The target is a HicB-like antitoxin domain-containing protein, with the sequence: MKYRVLIEQDEEGAYVAEVPSLPGCISQGQTRSEALDNIREAIAGYLESLESHNEPVPPSIFEEIVEVPA

The starting binder is an antibody Fv, numbered sequentially along each chain: VH: EVQLVESGGGLVQPGGSLRLSCAASGFPISLFGMNWVRQAPGKGLEWVSYIGPSSSTIYYADSVKGRFTISRDNAKNSLYLQMNSLRAEDTAVYYCARNLFHFSGGSFSFVFGYWGQGTLVTVSS VL: DIVMTQSPLSLPVTPGEPASISCRSSQSLKNRFGNLYLDWYLQKPGQSPQLLIYLVSYRFSGVPDRFSGSGSGTDFTLKISRVEAEDVGVYYCMQQSRRWTFGQGTRLEIK

Predicted structure:
């Protein structure tokens, strides 16, 4: 299963990752690799929690890449 | 059901080596951060090492850095701790522990939510 | 490294009475989101550790409401409003702000 992850480095150098299709599924790390490891784990845990509470997985989001003429 | 079973403990001389295993069941180890935590007889808990889900993030306590190596084998669903240059102060029960993601009240945390029974390592001459 | 210091190290308690365990960190446990990464674990005699409280004050599933946590910055407290016989064991605070560090443990005993 694949999830879109948005990752951003803040002004203090920490990396923050979030999953747009899973509200509240966020992680951070001091390196990009750490943030990615943490978000993989956060996704797994988020889904595990939804299953244990008999909650549905939120629906997928759509994304598009649009070209804007200069 | 999540289960963690440690093995490979035993008696070893100072300077020797030992490899601990943690067999996981009920979840794919590849999705979770895994830890080793030890407890010397009659003493408190000491975190030893961590490996992230992709194995790209690895941390060691200063007391074991350079001597211990954490690894995982996703095909065998197992976690390992290779212990070299063992010292008397490494004598302990070694637990493997899986992270548990917990979200409550708008906050999230990774805690040590699942623990094995432990395996005893004794380092003595 | 962050040092975690617990007090007392030994806590004899009469059943039905309250108990309080202190934990102090050598530096702030606050992350950039304002959360304080301080957890509490209990190790009952002959057992593996088990989680009681996470993020200072949130009780883990199945933990009785007689357990409560509080604190700010570097000073944290675990309270048991009325100690019961099954509460015997060693209580550990743990920080997860920077790696993982346990306190020395507080042994709670029935006197």
């Amino acid at each position: 299963m694949k999830y879109r992850v948005l990752i951003e480095q803040d002004e203090e150098g920490a990396y923050v990752a979030e999953v747009p299709s899973l509200p509240g599924c966020i992680s951070q790390g001091q390196t990009r690799s750490e943030a990615l490891d943490n978000i993989r784990e956060a996704i797994a845990g988020y889904l595990e929690s939804l299953e244990s509470h008999n909650e549905p997985v939120p629906p997928s989001i759509f994304e598009e890449i649009v070209e804007v003429p200069a | 059901e999540v289960q963690l079973v440690e093995s490979g403990g035993g008696l070893v001389q100072p300077g020797g080596s030992l490899r601990l295993s943690c067999a996981a069941s009920g979840f794919p180890i590849s999705l979770f951060g895994m830890n080793w935590v030890r407890q010397a007889p009659g003493k408190g808990l000491e975190w030893v090492s961590y490996i992230g889900p992709s194995s790209s993030t690895i941390y060691y306590a200063d007391s074991v850095k350079g001597r211990f190596t954490i690894s995982r084998d996703n095909a065998k669903n197992s976690l390992y701790l290779q212990m070299n240059s063992l010292r008397a102060e490494d004598t302990a029960v070694y637990y493997c522990a899986r992270n548990l993601f917990h979200f409550s009240g708008g906050s999230f945390s990774f805690v040590f939510g699942y623990w094995g029974q432990g395996t005893l390592v004794t380092v003595s001459s | 490294d962050i040092v975690m210091t617990q007090s007392p190290l030994s806590l004899p308690v009469t059943p039905g009475e309250p108990a309080s365990i202190s934990c102090r960190s050598s530096q702030s446990l606050k992350n950039r989101f304002g959360n304080l990464y301080l957890d509490w674990y209990l190790q009952k005699p002959g057992q593996s550790p088990q989680l009681l409280i996470y993020l200072v004050s949130y009780r883990f599933s199945g933990v009785p409401d007689r357990f409560s946590g509080s604190g700010s910055g570097t000073d944290f407290t675990l309270k048991i409003s009325r100690v019961e016989a099954e509460d015997v064991g060693v209580y550990y605070c743990m920080q997860q702000s920077r790696r993982w560090t346990f306190g020395q443990g507080t042994r709670l005993e029935i006197k």

The site combines a helical stretch of the target, rich in acidic residues (E34, D37, E41, E48), with strands carrying D10, V16 and I26 to Q28, and a loop at G24 and C25. Every structure and outcome here is a computed prediction, untested by experiment. The starting design, our initial running best, cannot be placed on the target with confidence.

## Design 1

Heavy-chain G52->S adds a hydroxyl in CDR-H2, where no contacts can yet be assigned. Predicted binding is about flat against the running best. The pose stays uncertain, and the mutation is not kept.

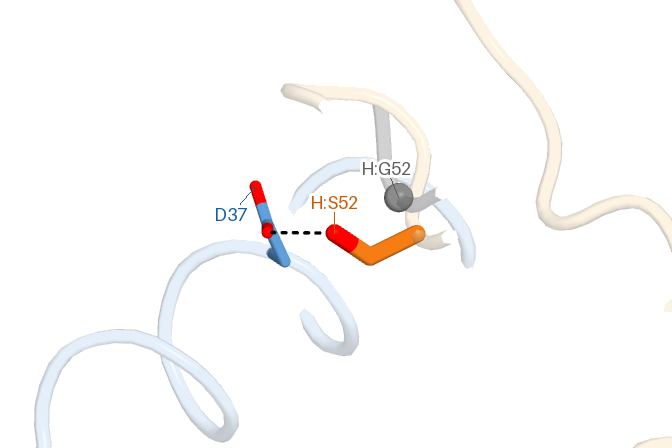
Heavy-chain G52->S with target D37, showing the old side chain in gray, the new one in orange and target residues in blue. These views use one predicted model apiece and draw its polar contacts as dashes; the text follows the consensus of the predictions, so the two can differ.

## Design 2

Heavy-chain G33->V + Y59->R + L100->I alters all three heavy-chain loops, again without known contacts. This variant is a weaker predicted binder than the running best. No reliable pose emerges to explain why.

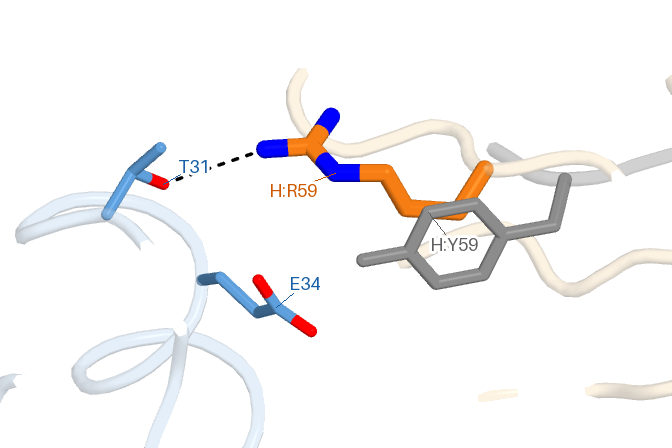
Heavy-chain Y59->R with target T31 and E34.

## Design 3

Heavy-chain F101->W enlarges a CDR-H3 aromatic whose partners are unknown. The variant is predicted to be less able to bind the target. The indole may be too bulky, but the pose is too uncertain to tell.

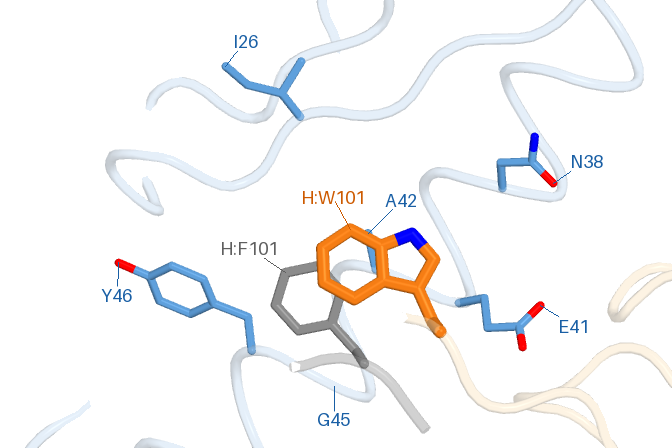
Heavy-chain F101->W with target I26, E41, A42 and Y46.

## Design 4

Heavy-chain F32->N + G33->H + light-chain F33->T replaces two aromatics and a glycine, none with established contacts. Modelled binding goes down. Lost hydrophobic surface could matter, though there is still no trustworthy pose.

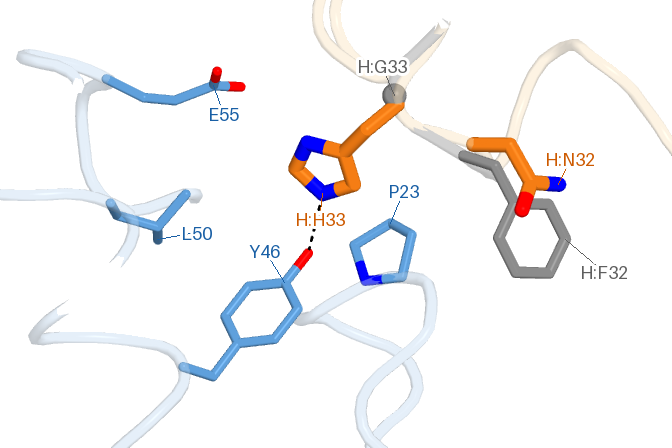
Heavy-chain F32->N + G33->H with target P23, Y46, L50 and E55, the old binder laid onto the new pose.

## Design 5

Heavy-chain S56->E + F101->Y + S107->A + light-chain R32->S changes four residues with no assignable contacts. The combination helps predicted binding and becomes the running best.

A confident pose appears. Heavy-chain Y101 lies against target A42 and hydrogen-bonds to the backbone of target G24 and I26, which a phenylalanine side chain cannot do. Heavy-chain E56 hydrogen-bonds to target S33, and light-chain S32 to target D10, while heavy-chain A107 makes no lasting contact. These polar anchors plausibly settle the pose, but no single mutation can take the credit.

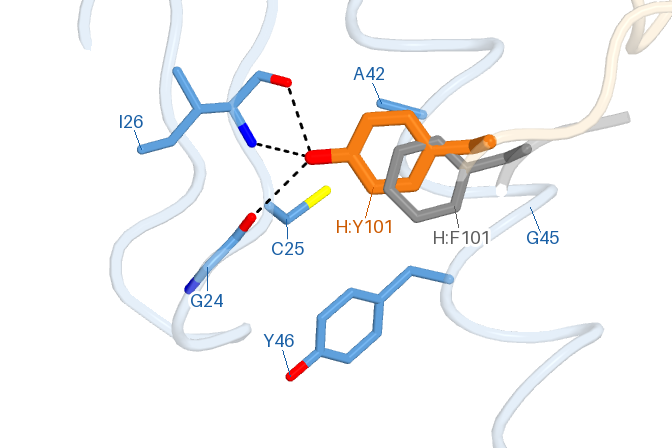
Heavy-chain F101->Y with target G24, I26, A42 and Y46.

## Design 6

The mutations are heavy-chain P53->R + S54->H + Y114->F. The proline rests against target D37 and E41, the serine hydrogen-bonds to D37 through both side chain and backbone, and the tyrosine grazes target E48. Predicted binding is sharply down. The pose becomes unreliable, perhaps because two larger side chains crowd the helix around D37.

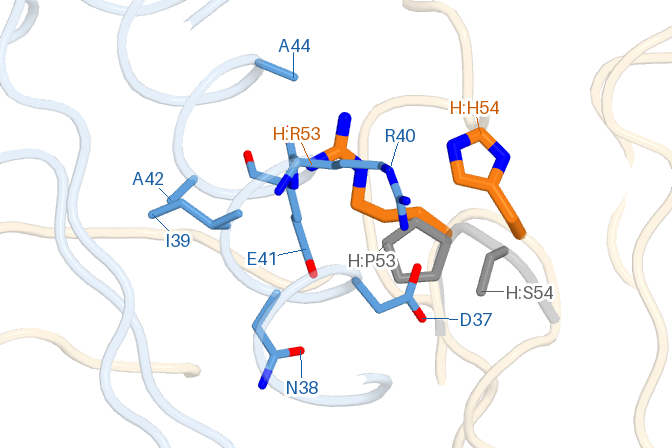
Heavy-chain P53->R + S54->H with target D37, R40 and E41, the variant laid onto the earlier pose.

## Design 7

Heavy-chain S54->W + F103->A + light-chain N31->S replaces, respectively, a hydrogen-bond partner of target D37, a ring against target G24 and Y46, and a slight contact with target Q28. This is a much weaker predicted binder, with no dependable pose. Tryptophan probably cannot reproduce the serine's short hydrogen bond, and alanine offers little of the ring's surface.

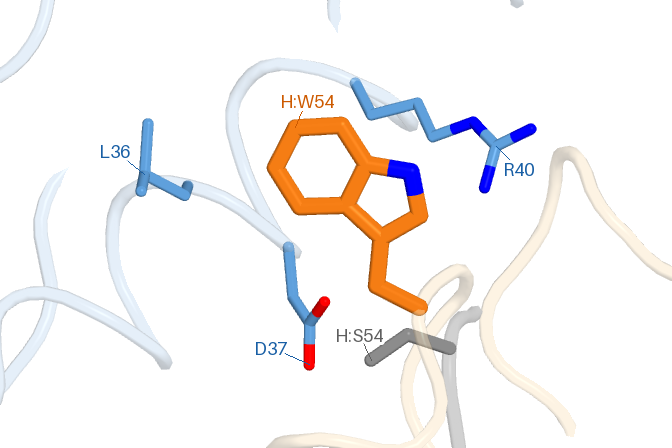
Heavy-chain S54->W with target L36, D37 and R40.

## Design 8

Heavy-chain R98->F replaces the arginine that forms a salt bridge with target E48. The variant is expected to be far less able to bind, and confidence in the pose is lost. Because this mutation stands alone, it is strong evidence for the arginine. The likely reason is that a neutral ring cannot pair with the carboxylate.

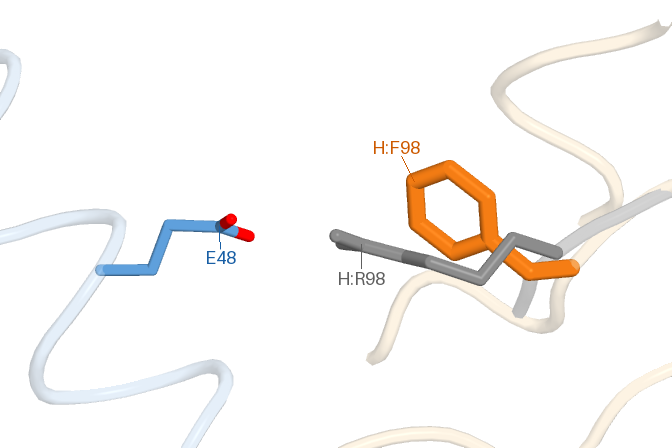
Heavy-chain R98->F with target E48, the variant laid onto the earlier pose.

## Design 9

Heavy-chain F32->L + S54->K + F108->K changes residues touching, respectively, target A44, D37 and the I26 to Q28 strand. Computed binding falls steeply, and the binder can no longer be placed reliably. Lysine might seem suited to an acidic site, but any attraction may be outweighed by losing aromatic packing and the serine's close fit.

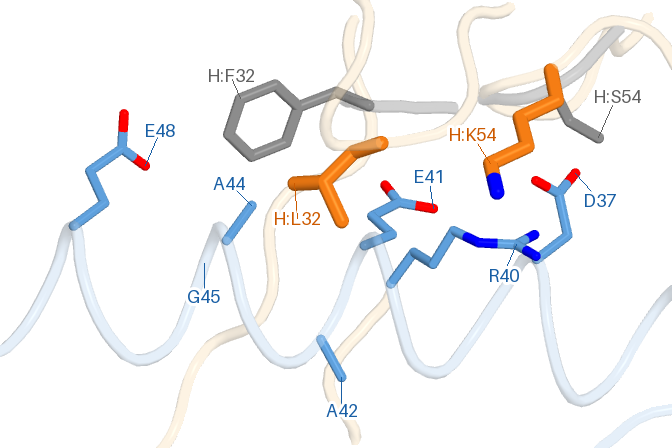
Heavy-chain F32->L + S54->K with target D37, A44 and E48, the variant laid onto the earlier pose.

## Design 10

Heavy-chain P53->V replaces the proline lying against target D37 and E41. The mutation is roughly neutral for predicted binding and is not kept. Valine still touches E41, suggesting that another compact nonpolar residue can serve here.

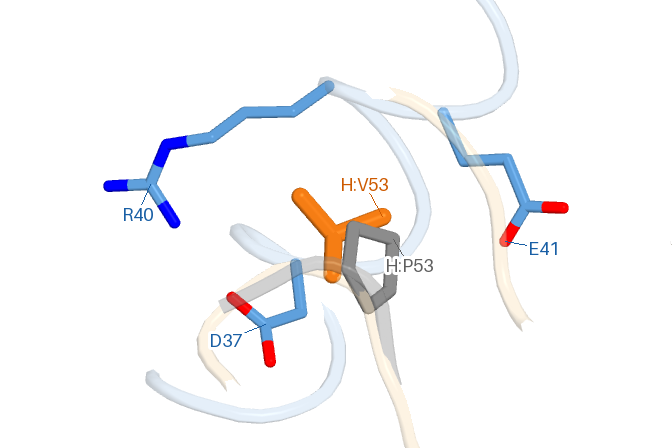
Heavy-chain P53->V with target D37, R40 and E41.

## Design 11

The mutations are heavy-chain G33->N + R98->N + light-chain S32->E + F33->S. In order, the old residues provide a backbone hydrogen bond to target E41, the salt bridge to target E48, a hydrogen bond to target D10 and packing against target V16. Predicted binding is far below the running best, and the pose is uncertain. Losing the arginine might suffice, as in design 8, and the new glutamate could also repel D10.

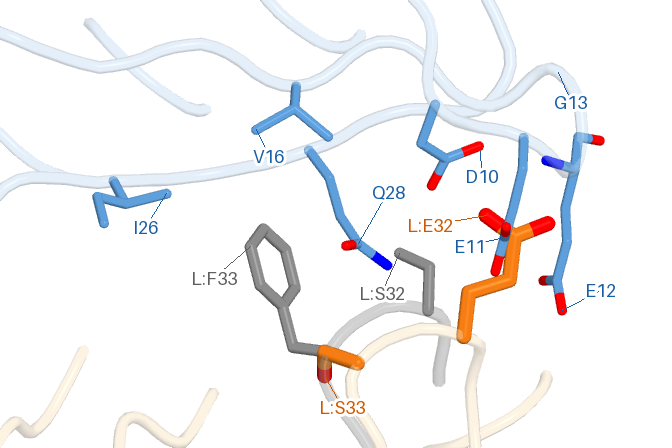
Light-chain S32->E + F33->S with target D10, V16 and I26, the variant laid onto the earlier pose.

## Design 12

In heavy-chain M34->T + G52->S + P53->V, the methionine has no steady contact, the glycine just brushes target D37, and the proline meets target D37 and E41. This stronger predicted binder becomes the running best.

Heavy-chain S52 now hydrogen-bonds to target D37, the valine keeps both proline contacts, and the threonine has no steady partner. The extra bond is a plausible cause, yet the serine made little difference in design 1, and the valine little in design 10. The serine may need an established pose, or the threonine may help indirectly.

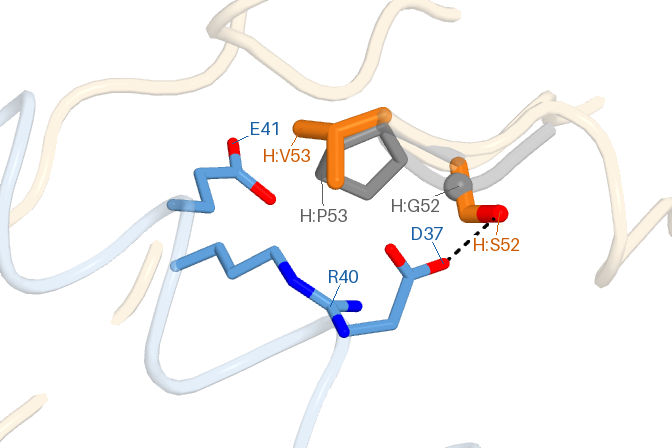
Heavy-chain G52->S + P53->V with target D37, R40 and E41.

## Design 13

Light-chain Y37->Q replaces a ring that only skims target Q28. The variant is modelled as better able to bind and becomes the running best. The glutamine makes no steady contact, but light-chain S32 gains a backbone hydrogen bond to Q28. Removing the ring may let CDR-L1 settle against the strand.

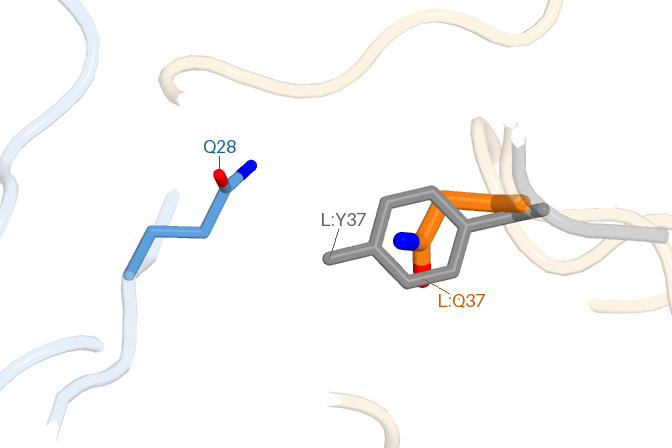
Light-chain Y37->Q with target Q28.

## Design 14

The mutations are heavy-chain V53->Y + A107->L + light-chain F33->T. The valine touches target D37, R40 and E41, the alanine grazes target I26, and the phenylalanine covers target V16 and I26. Predicted binding drops heavily, leaving no credible pose. Crowding at the helix and uncovering the hydrophobic strand patch are both possible causes.

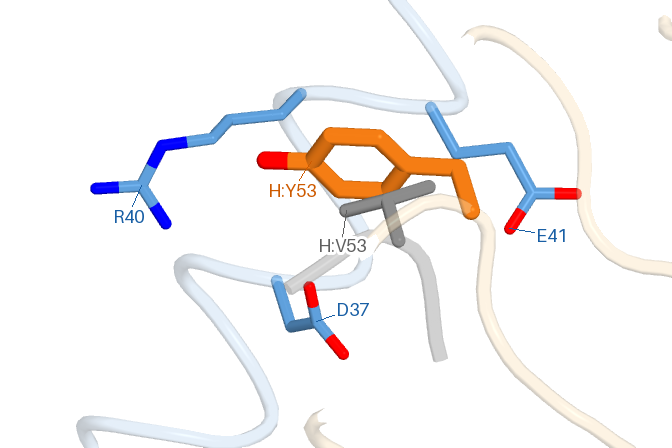
Heavy-chain V53->Y with target D37, R40 and E41.

## Design 15

Heavy-chain L100->V + S104->E + V111->T changes CDR-H3 residues with no steady contacts beyond the leucine's light touch on target E48. The set helps predicted binding and becomes the running best. None of the new residues holds a target contact, so the contacts do not explain the gain. An effect on loop shape is possible.

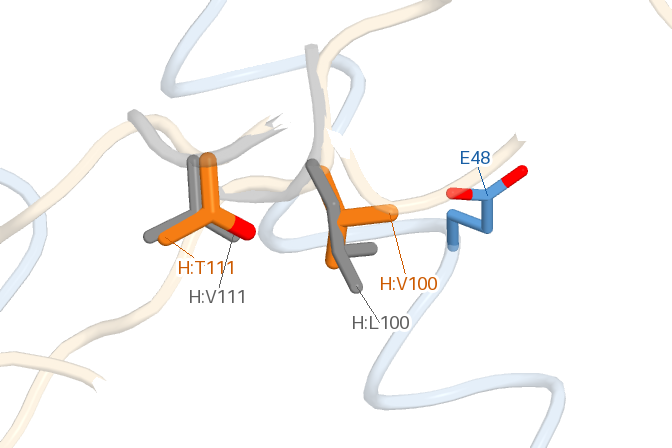
Heavy-chain L100->V + V111->T with target E48.

## Design 16

The mutations are heavy-chain S52->E + F103->L + F110->Y + light-chain N31->T. The serine hydrogen-bonds to target D37, while the others lie against target Y46, E41 with A42, and Q28, respectively. Computed binding is far down, and the pose loses definition. Glutamate beside D37 would trade a hydrogen bond for repulsion, though any of the four could contribute.

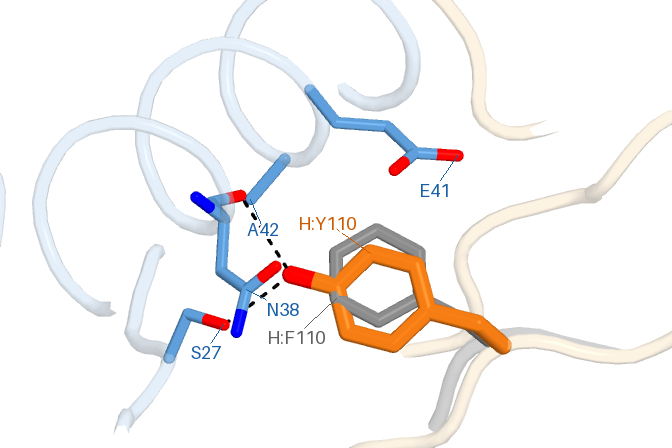
Heavy-chain F110->Y with target S27, N38, E41 and A42.

## Design 17

Heavy-chain S52->G + F103->L + light-chain L36->D replaces the serine bonded to target D37, the ring against target Y46 and a leucine without steady contacts. This is a far weaker predicted binder.

A pose survives, but the glycine hardly reaches target D37, heavy-chain L103 touches target G24 instead of Y46, and the aspartate finds no partner. Heavy-chain V53 loses target D37 and light-chain F33 loses target S27. A new hydrogen bond from heavy-chain T57 to D37 apparently cannot compensate.

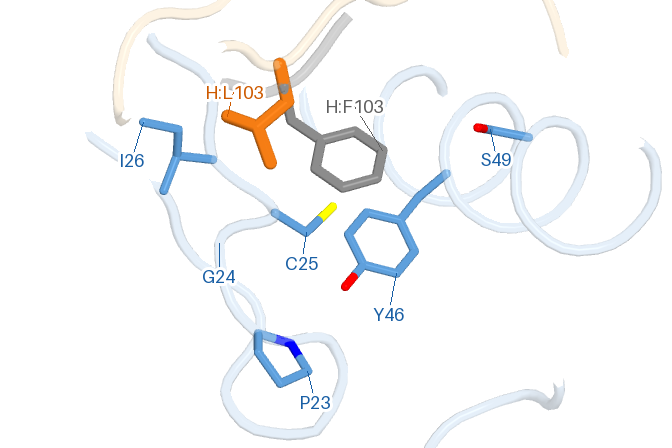
Heavy-chain F103->L with target G24, I26 and Y46.

## Design 18

The mutations are heavy-chain L31->F + Y50->F + Y59->D. The leucine brushes target E41 and A44, the first tyrosine brushes target N38 and E41, and the second hydrogen-bonds to target E34. The variant is predicted to be much less able to bind.

The new heavy-chain F31 meets target A44, but heavy-chain F50 and D59 hold no contacts. Heavy-chain Y101 and F103 gain contacts with target G24 and I26, while heavy-chain F32, V53 and T57 lose target E48, D37 and E34, respectively. Aspartate may repel E34 and loosen the hold on the helix.

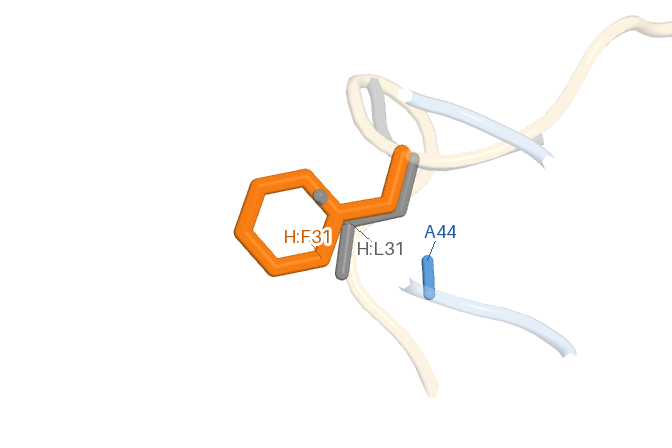
Heavy-chain L31->F with target A44.

## What this target wants

The overall best is design 15, which carries the mutations of designs 5, 12, 13 and 15 and has a confident interface and far better predicted binding than the start: VH: EVQLVESGGGLVQPGGSLRLSCAASGFPISLFGTNWVRQAPGKGLEWVSYISVSSETIYYADSVKGRFTISRDNAKNSLYLQMNSLRAEDTAVYYCARNVYHFEGGAFSFTFGYWGQGTLVTVSS VL: DIVMTQSPLSLPVTPGEPASISCRSSQSLKNSFGNLQLDWYLQKPGQSPQLLIYLVSYRFSGVPDRFSGSGSGTDFTLKISRVEAEDVGVYYCMQQSRRWTFGQGTRLEIK

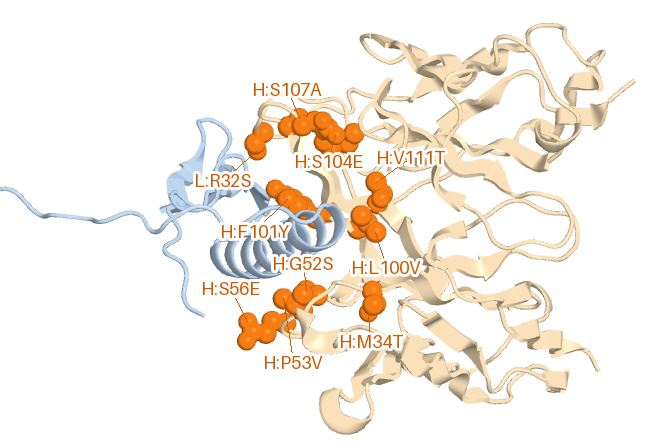
The final complex, with the target pale blue, the binder pale orange and side chains that differ from the start as orange spheres.

Along the acidic helix, the predictions favor precisely placed partners. Heavy-chain R98 pairs with target E48 and has the clearest individual support. Small hydroxyl residues at heavy-chain 52 and 54 serve target D37, with compact valine or proline between them. Heavy-chain G33 and N99 hydrogen-bond to target E41, heavy-chain Y59 to target E34, and heavy-chain E56 to target S33.

Elsewhere they favor aromatics: heavy-chain Y101 reaching the target I26 backbone, heavy-chain F32, F103 and F110 against the helix, and heavy-chain F108 and light-chain F33 over the strands. Light-chain S32 bonds to target D10 and Q28, and glutamine is preferred to tyrosine at light-chain 37.

The predictions disfavor removing the arginine, adding bulk at heavy-chain 53 and 54, stripping the interface aromatics, and placing acids opposite target D10, E34 or D37. Apart from the arginine, these cautions rest on combined mutations, so each individual effect remains an inference.